# Side-chain changes in a minibinder against a peptidase C39-like domain

A histidine, set beside a tyrosine on a strand, marks the site studied here on a peptidase C39-like domain-containing protein from Micromonosporaceae. Every structure and binding outcome below comes from computation, and nothing has been measured.

Target: MQGNKNNVEETAKEMGTTEAGPQSINDITPVLNKETGKNDAYRSVEISTPDADTKQTDTLRADIVKTVDDGRAVVANIAGTSVDTDGNAHSYEGGHYISVVGYRDNGNTVKIADSADPNTASYWISVEHLADWIATRGYATS

Starting binder: MKIKLSANQQLLAILMVIYYNLAERAFEKGDIEEYMKYRLRAEQLKEIAQKSPNFNPVETKKDDGTYVVSWVEKKQ

The predicted pose of the binder on its target:
């Protein structure tokens, strides 16, 4: 019985840590690592400043390119409003989790997957806009 | 337009995205064993997500070969 309770049941158990769910990206990273079977596959990167600077944005770009090239996704905790490359605004007043599943232009433009938008489940955004959307929070990357 | 999701729903969709995309990359490389492994995990997570009382998870493969997941309201 116990030996066939796999990553799926352990993931559901870990996901029920609070009624509000994960409070920061640091709550997400351990779940990603347990799910993938590698304790060091994902690491958290904080962008704790009110706005992202160039170094933080360059780091994010590089992390996205590597992670997506490995077939994985970057998980970002965002809040507030950001504008995609088509000019559409996306807003979350509280924290929200999105994933980055693609890139183009050497990581300057990145593809967002957002399960909370049933009509526009994916869109392209500049990495600079994404870095600022993450600011005060963080992302999980491999 | 955005639906309100619990953190658990958000995380389940993110894990589905990760595994569907890992499976797609394995399929592109011809690694059938890895494809089946990752696909199985994605579908197990989908079964858990389908137990939500209010939303169904729907995976979509986009034209560029990436998978995304949306939560769609259940109908009566």
């Amino acid at each position: 019985m116990q030996g066939n309770k796999n990553n799926v049941e352990e993931t559901a158990k870990e996901m029920g840590t609070t009624e509000a769910g994960p409070q920061s990206i640091n709550d997400i990273t351990p779940v990603l690592n347990k799910e993938t079977g590698k304790n060091d596959a994902y690491r958290s990167v904080e962008i704790s400043t009110p706005d992202a600077d160039t170094k933080q944005t360059d780091t994010l770009r590089a992390d996205i390119v590597k992670t997506v090239d490995d077939g994985r996704a970057v998980v970002a905790n965002i809040a507030g409003t950001s504008v995609d490359t088509d000019g559409n605004a996306h807003s979350y007043e509280g924290g929200h989790y999105i994933s980055v599943v693609g890139y183009r232009d050497n990581g300057n433009t990145v593809k967002i997957a957002d399960s909370a938008d049933p009509n526009t489940a994916s869109y392209w955004i500049s990495v600079e806009h994404l870095a600022d959307w993450i600011a005060t929070r963080g992302y999980a990357t491999s | 337009m955005k639906i309100k999701l619990s953190a658990n729903q958000q995380l389940l969709a993110i894990l589905m995205v990760i595994y569907y995309n890992l499976a797609e990359r394995a399929f592109e490389k011809g690694d059938i064993e890895e494809y089946m492994k990752y696909r199985l995990r994605a579908e197990q997570l989908k079964e858990i997500a389908q137990k939500s009382p209010n939303f169904n998870p729907v995976e979509t493969k986009k034209d560029d070969g990436t998978y995304v997941v949306s939560w769609v309201e259940k109908k009566q």

Each trial alters the binder and is compared with the best design so far, initially the starting sequence.

## Trial 1: I14A and R25E

Both residues lie on the binder's first helix, where I14 rests against target V75 and Y97, and R25 against target G71. The predicted interaction with the target suffers badly, and the pair is dropped.

No reliable pose emerges. Alanine may underfill the hydrophobic patch, while glutamate may be repelled by target D69 and D70.

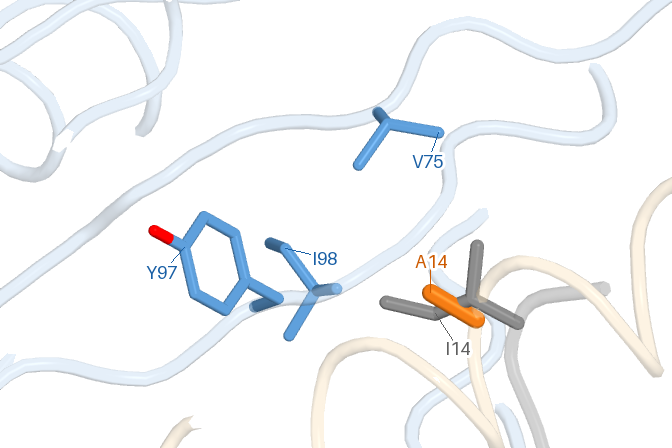
I14A near target V75, Y97 and I98, with the old side chain gray, the new one orange and target residues blue. The close-ups each come from a single predicted structure, whose polar contacts are dashed; some don't hold up in repeat predictions, and the text doesn't count them.

## Trial 2: L45H and S70D

Binder L45, on the second helix, grazes target E35, and loop residue S70 brushes target S115, D117, P118 and A121. Should these changes be made, recognition of the target is expected to deteriorate sharply.

The variant cannot be placed with confidence. An aspartate close to target D117 is one plausible cause.

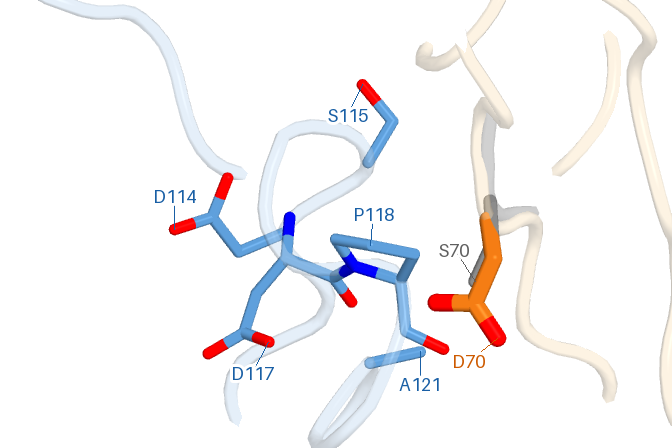
S70D, overlaid on the earlier pose, near target D114, S115, D117, P118 and A121.

## Trial 3: L5F and L45H

Binder L5, in the opening loop, lies against target S115 and A116, while L45 only skims target E35. At a quick pass, the pair seems to hurt predicted binding greatly.

F5 keeps only A116, and H45 meets target V8. Binder K2 loses its hydrogen bond to target H90 and salt bridge to D117, so the ring may displace the loop. L45H, shared with trial 2, is also suspect.

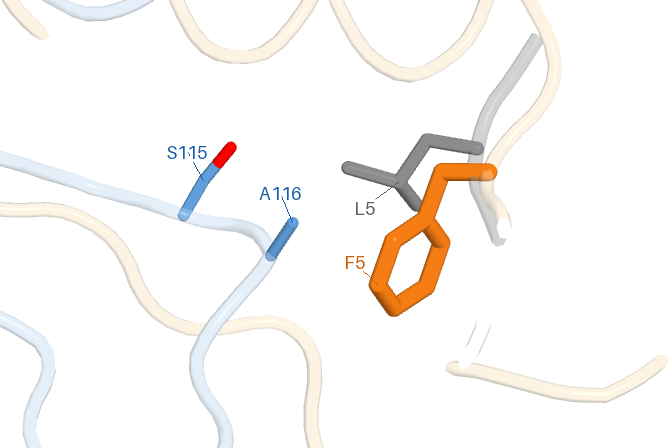
L5F beside target S115 and A116.

## Trial 4: Q10H and I14Y

Binder Q10, on the first helix, hydrogen-bonds to target H96 and the backbone of Y97, and I14 contacts target V75 and Y97. The bottom line is much poorer predicted binding.

There is no dependable pose. Histidine may not reproduce the reach of glutamine's amide, and tyrosine may be too large for the patch.

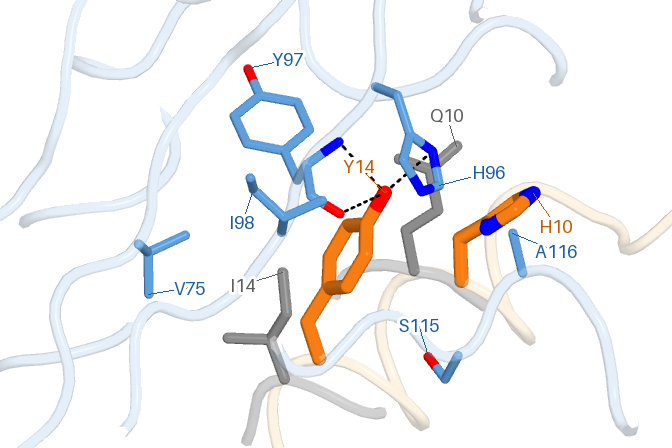
Q10H and I14Y near target V75, H96, Y97 and I98.

## Trial 5: I18Y and R41H

On the binder's first helix, I18 lightly touches target L32, Y42 and A73; on the second, R41 grazes target E35. According to the structural model, the pair greatly decreases binding.

Y18 presses against target L32, T36, Y42 and R72, while H41 stays marginal. However, binder K2 loses its H90 hydrogen bond and D117 salt bridge, and Q10 no longer packs against target H96. The added bulk may shift the binder off these anchors.

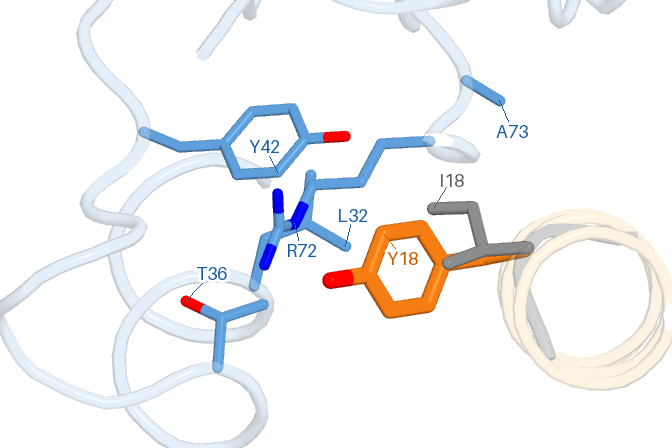
I18Y among target L32, T36, Y42, R72 and A73.

## Trial 6: L5Y and Q44E

Binder L5 sits against target S115 and A116, whereas Q44, on the second helix, has no lasting partner. The modelled interaction suffers.

Y5 retains both contacts and E44 gains none. Binder K2 loses its hydrogen bond to target H90, and binder I3 its backbone bond to A116. As in trial 3, a ring here may unsettle the loop.

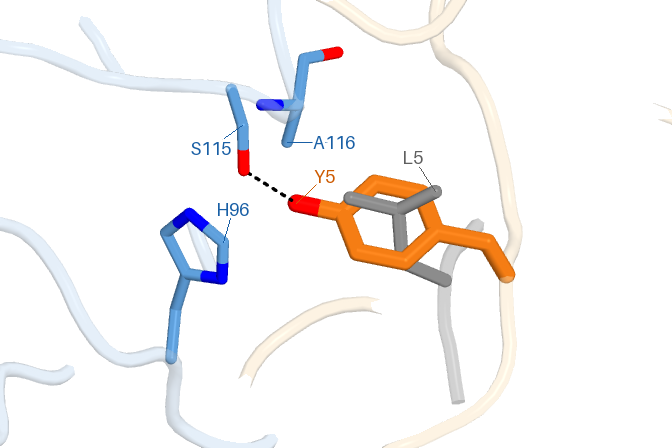
L5Y near target H96, S115 and A116.

## Trial 7: D64E and V69K

Both are binder loop residues: D64 forms a salt bridge with target K111, and V69 brushes target D114 and S115. With these changes, recognition is predicted to deteriorate severely.

No trustworthy pose is found, so contacts cannot explain the result. Glutamate preserves the charge, but its extra length might spoil the geometry.

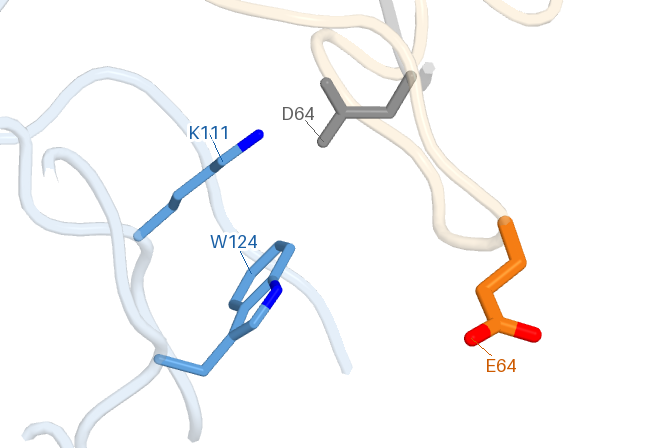
D64E, overlaid on the earlier pose, near target K111 and W124.

## Trial 8: K62D and S70P

Binder K62, on the second strand, makes slight contact with target K111 and S122, and S70 with target S115, D117, P118 and A121. A quick pass suggests that the pair helps predicted binding. Both changes are carried forward.

D62 forms a salt bridge with K111 and a hydrogen bond to S122, while P70 nestles against P118 and A121. The charge reversal probably turns repulsion into attraction, and proline may stiffen the loop while offering a nonpolar surface. Their separate contributions are unknown.

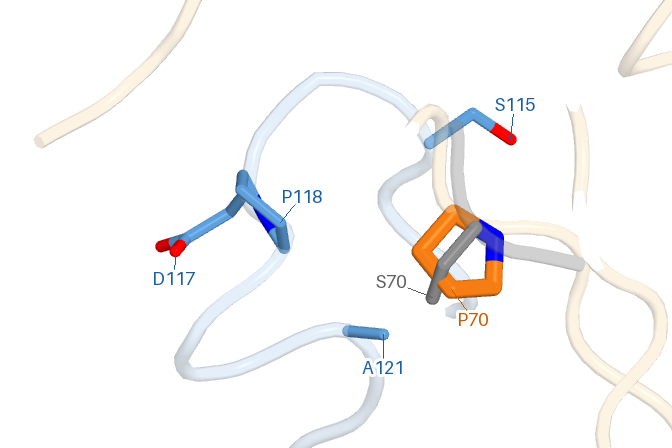
S70P beside target S115, D117, P118 and A121.

## Trial 9: N8E and I48L

Binder N8, on the first helix, now skims target T18, E19, G21 and P22, and I48, on the second, has no steady contact. The bottom line is far weaker computed binding.

E8 meets target A12 and L48 meets target E9, but binder W71 loses its packing and backbone bond with target S115. Repulsion from target E19 may move the binder.

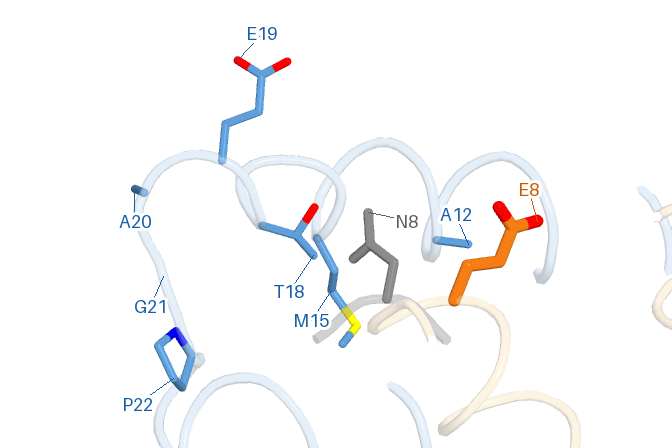
N8E near target A12, M15, T18, E19, G21 and P22.

## Trial 10: K2E and L15S

Binder K2, in the opening loop, lies against target H90 and Y92 and forms a salt bridge with D117. Binder L15, on the first helix, contacts target M15 and E35. According to the model, binding decreases steeply.

E2 holds no partner, and S15 scarcely reaches its two. Glutamate probably clashes in charge with D117, while serine gives up hydrophobic packing.

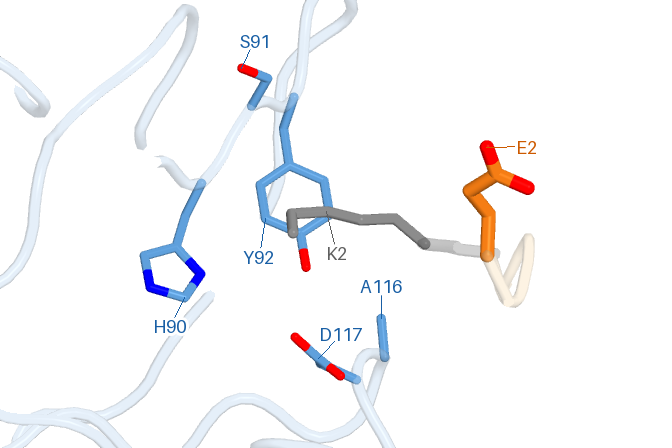
K2E near target H90, Y92 and D117.

## Trial 11: A7R and A13H

On the binder's first helix, A7 rests on target G21 and P22, and A13 grazes target S115. The predicted interaction is essentially unaffected, and neither change is kept.

R7 adds a hydrogen bond to target Q23, and H13 contacts target A113 and S115. These gains may be offset as binder W71 loses its backbone bond to S115 and binder L5 leaves target A116.

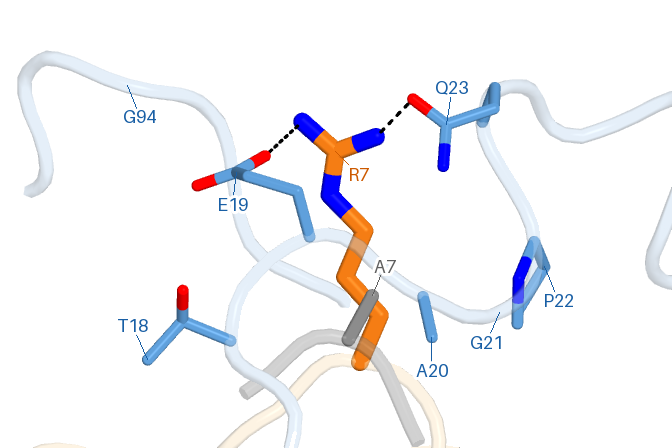
A7R near target G21, P22 and Q23.

## Trial 12: K2Y and R41W

Binder K2 contacts target H90, Y92 and D117, pairing with the last by charge, and binder R41 now forms a salt bridge with target E35. Should both be replaced, recognition is expected to deteriorate greatly.

Y2 still touches Y92 and D117, and W41 finds target V8, but both salt bridges disappear. Aromatic packing seems a poor substitute.

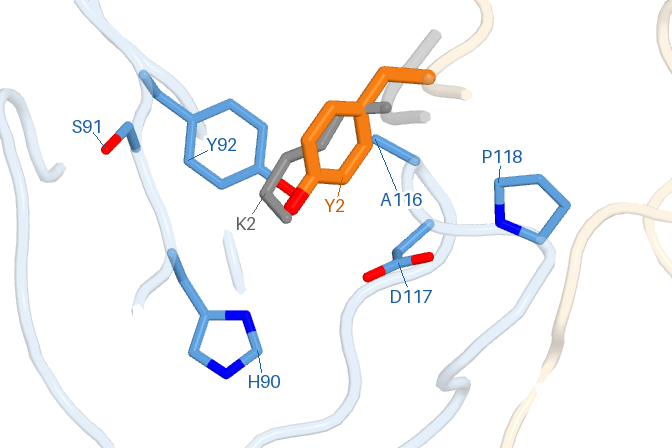
K2Y near target H90, Y92 and D117.

## Trial 13: K2F and L45I

Binder K2 has the same three partners, while L45 currently has no stable one. At a quick pass, the pair appears to hurt modelled binding.

F2 keeps only target Y92, and I45 reaches target V8. All three replacements of K2 remove its positive charge, a likely common cause, although none is tested alone.

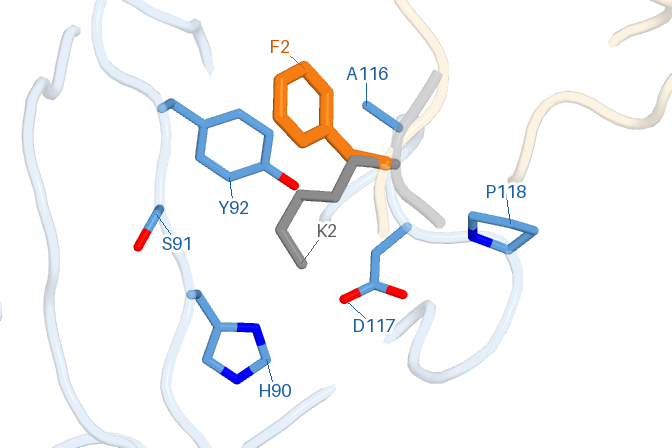
K2F near target H90, Y92 and D117.

## Trial 14: I3V and K37H

Binder I3, in the opening loop, packs against target A116 and P118 and bonds backbone to backbone with A116. Binder K37, on the second helix, has no regular contact. The bottom line is about the same predicted binding, and the best design so far stands.

V3 loses the A116 packing but retains P118 and the backbone bond, which may matter more. H37 remains unengaged.

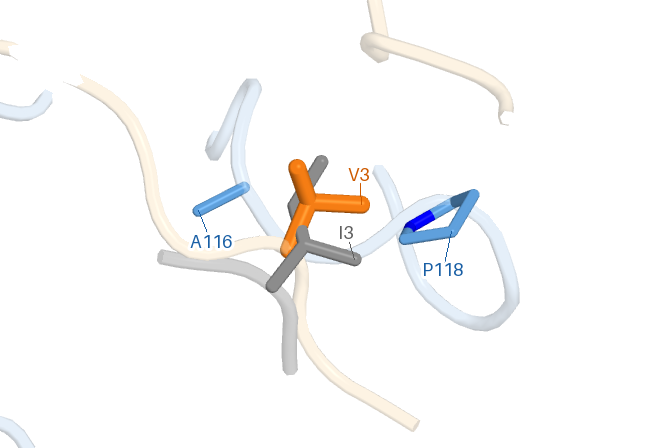
I3V beside target A116 and P118.

## Trial 15: I3L and I14V

Binder I3 lies against target A116 and P118, and I14 against target V75 and Y97. According to the structural model, the pair increases binding, and both changes are carried forward.

L3 and V14 keep the same partners and the A116 backbone bond. Binder K2 gains a salt bridge to target D114, binder N8 bonds to the backbone of target E19, and binder Q10 packs against Y97. Modest reshaping may seat the binder better, with valine lying between an undersized alanine and an oversized tyrosine.

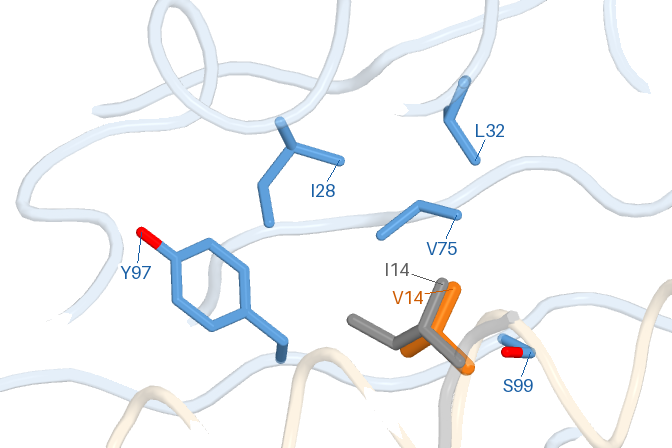
I14V near target I28, L32, V75, Y97 and S99.

## Trial 16: L5A and Q10M

Binder L5 touches target A116, and Q10 hydrogen-bonds to target H96 and the backbone of Y97. The computed interaction suffers heavily, so the pair is dropped.

A5 loses contact, and M10 lies against target H96, S115 and A116 without either hydrogen bond. Binder K2 also loses target H90 and its D114 salt bridge. Alanine is probably too short, and methionine lacks the amide that seems to position the helix.

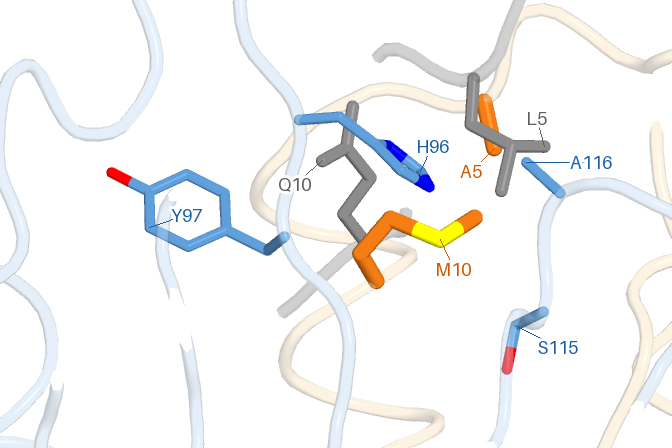
Q10M and L5A near target H96, Y97, S115 and A116.

## What the target wants

The best design overall comes from trial 15 and carries I3L, I14V, K62D and S70P. It is predicted to bind far better than the start, with a confidently modelled interface.

Final binder: MKLKLSANQQLLAVLMVIYYNLAERAFEKGDIEEYMKYRLRAEQLKEIAQKSPNFNPVETKDDDGTYVVPWVEKKQ

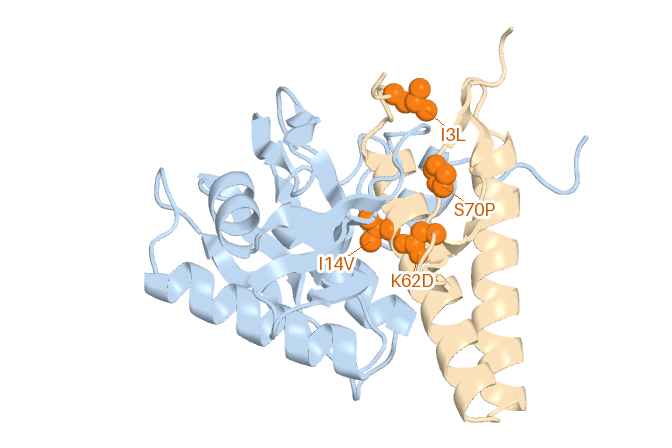
The final complex, with the target pale blue, the binder pale orange and side chains that differ from the start as orange spheres.

Because changes come in pairs, individual preferences are inferences. In the binder's opening loop, the predictions favor lysine at 2 for target D114, D117 and H90, an aliphatic residue at 3 with its backbone bonded to target A116, and leucine at 5.

On the first helix, they favor glutamine at 10 for target H96 and Y97, valine at 14 against V75 and Y97, and leucine at 15 against M15 and E35. Elsewhere, they favor arginine at 41 for target E35, aspartates at 62 and 64 for target K111, proline at 70, and an intact backbone bond from binder W71 to target S115.

They disfavor aromatic rings at binder positions 2, 5, 14 and 18, very small residues at 5, 14 and 15, and acids at 2, 8, 25 and 70, near the target's own acidic residues. New contacts bring no predicted gain when these anchors are lost.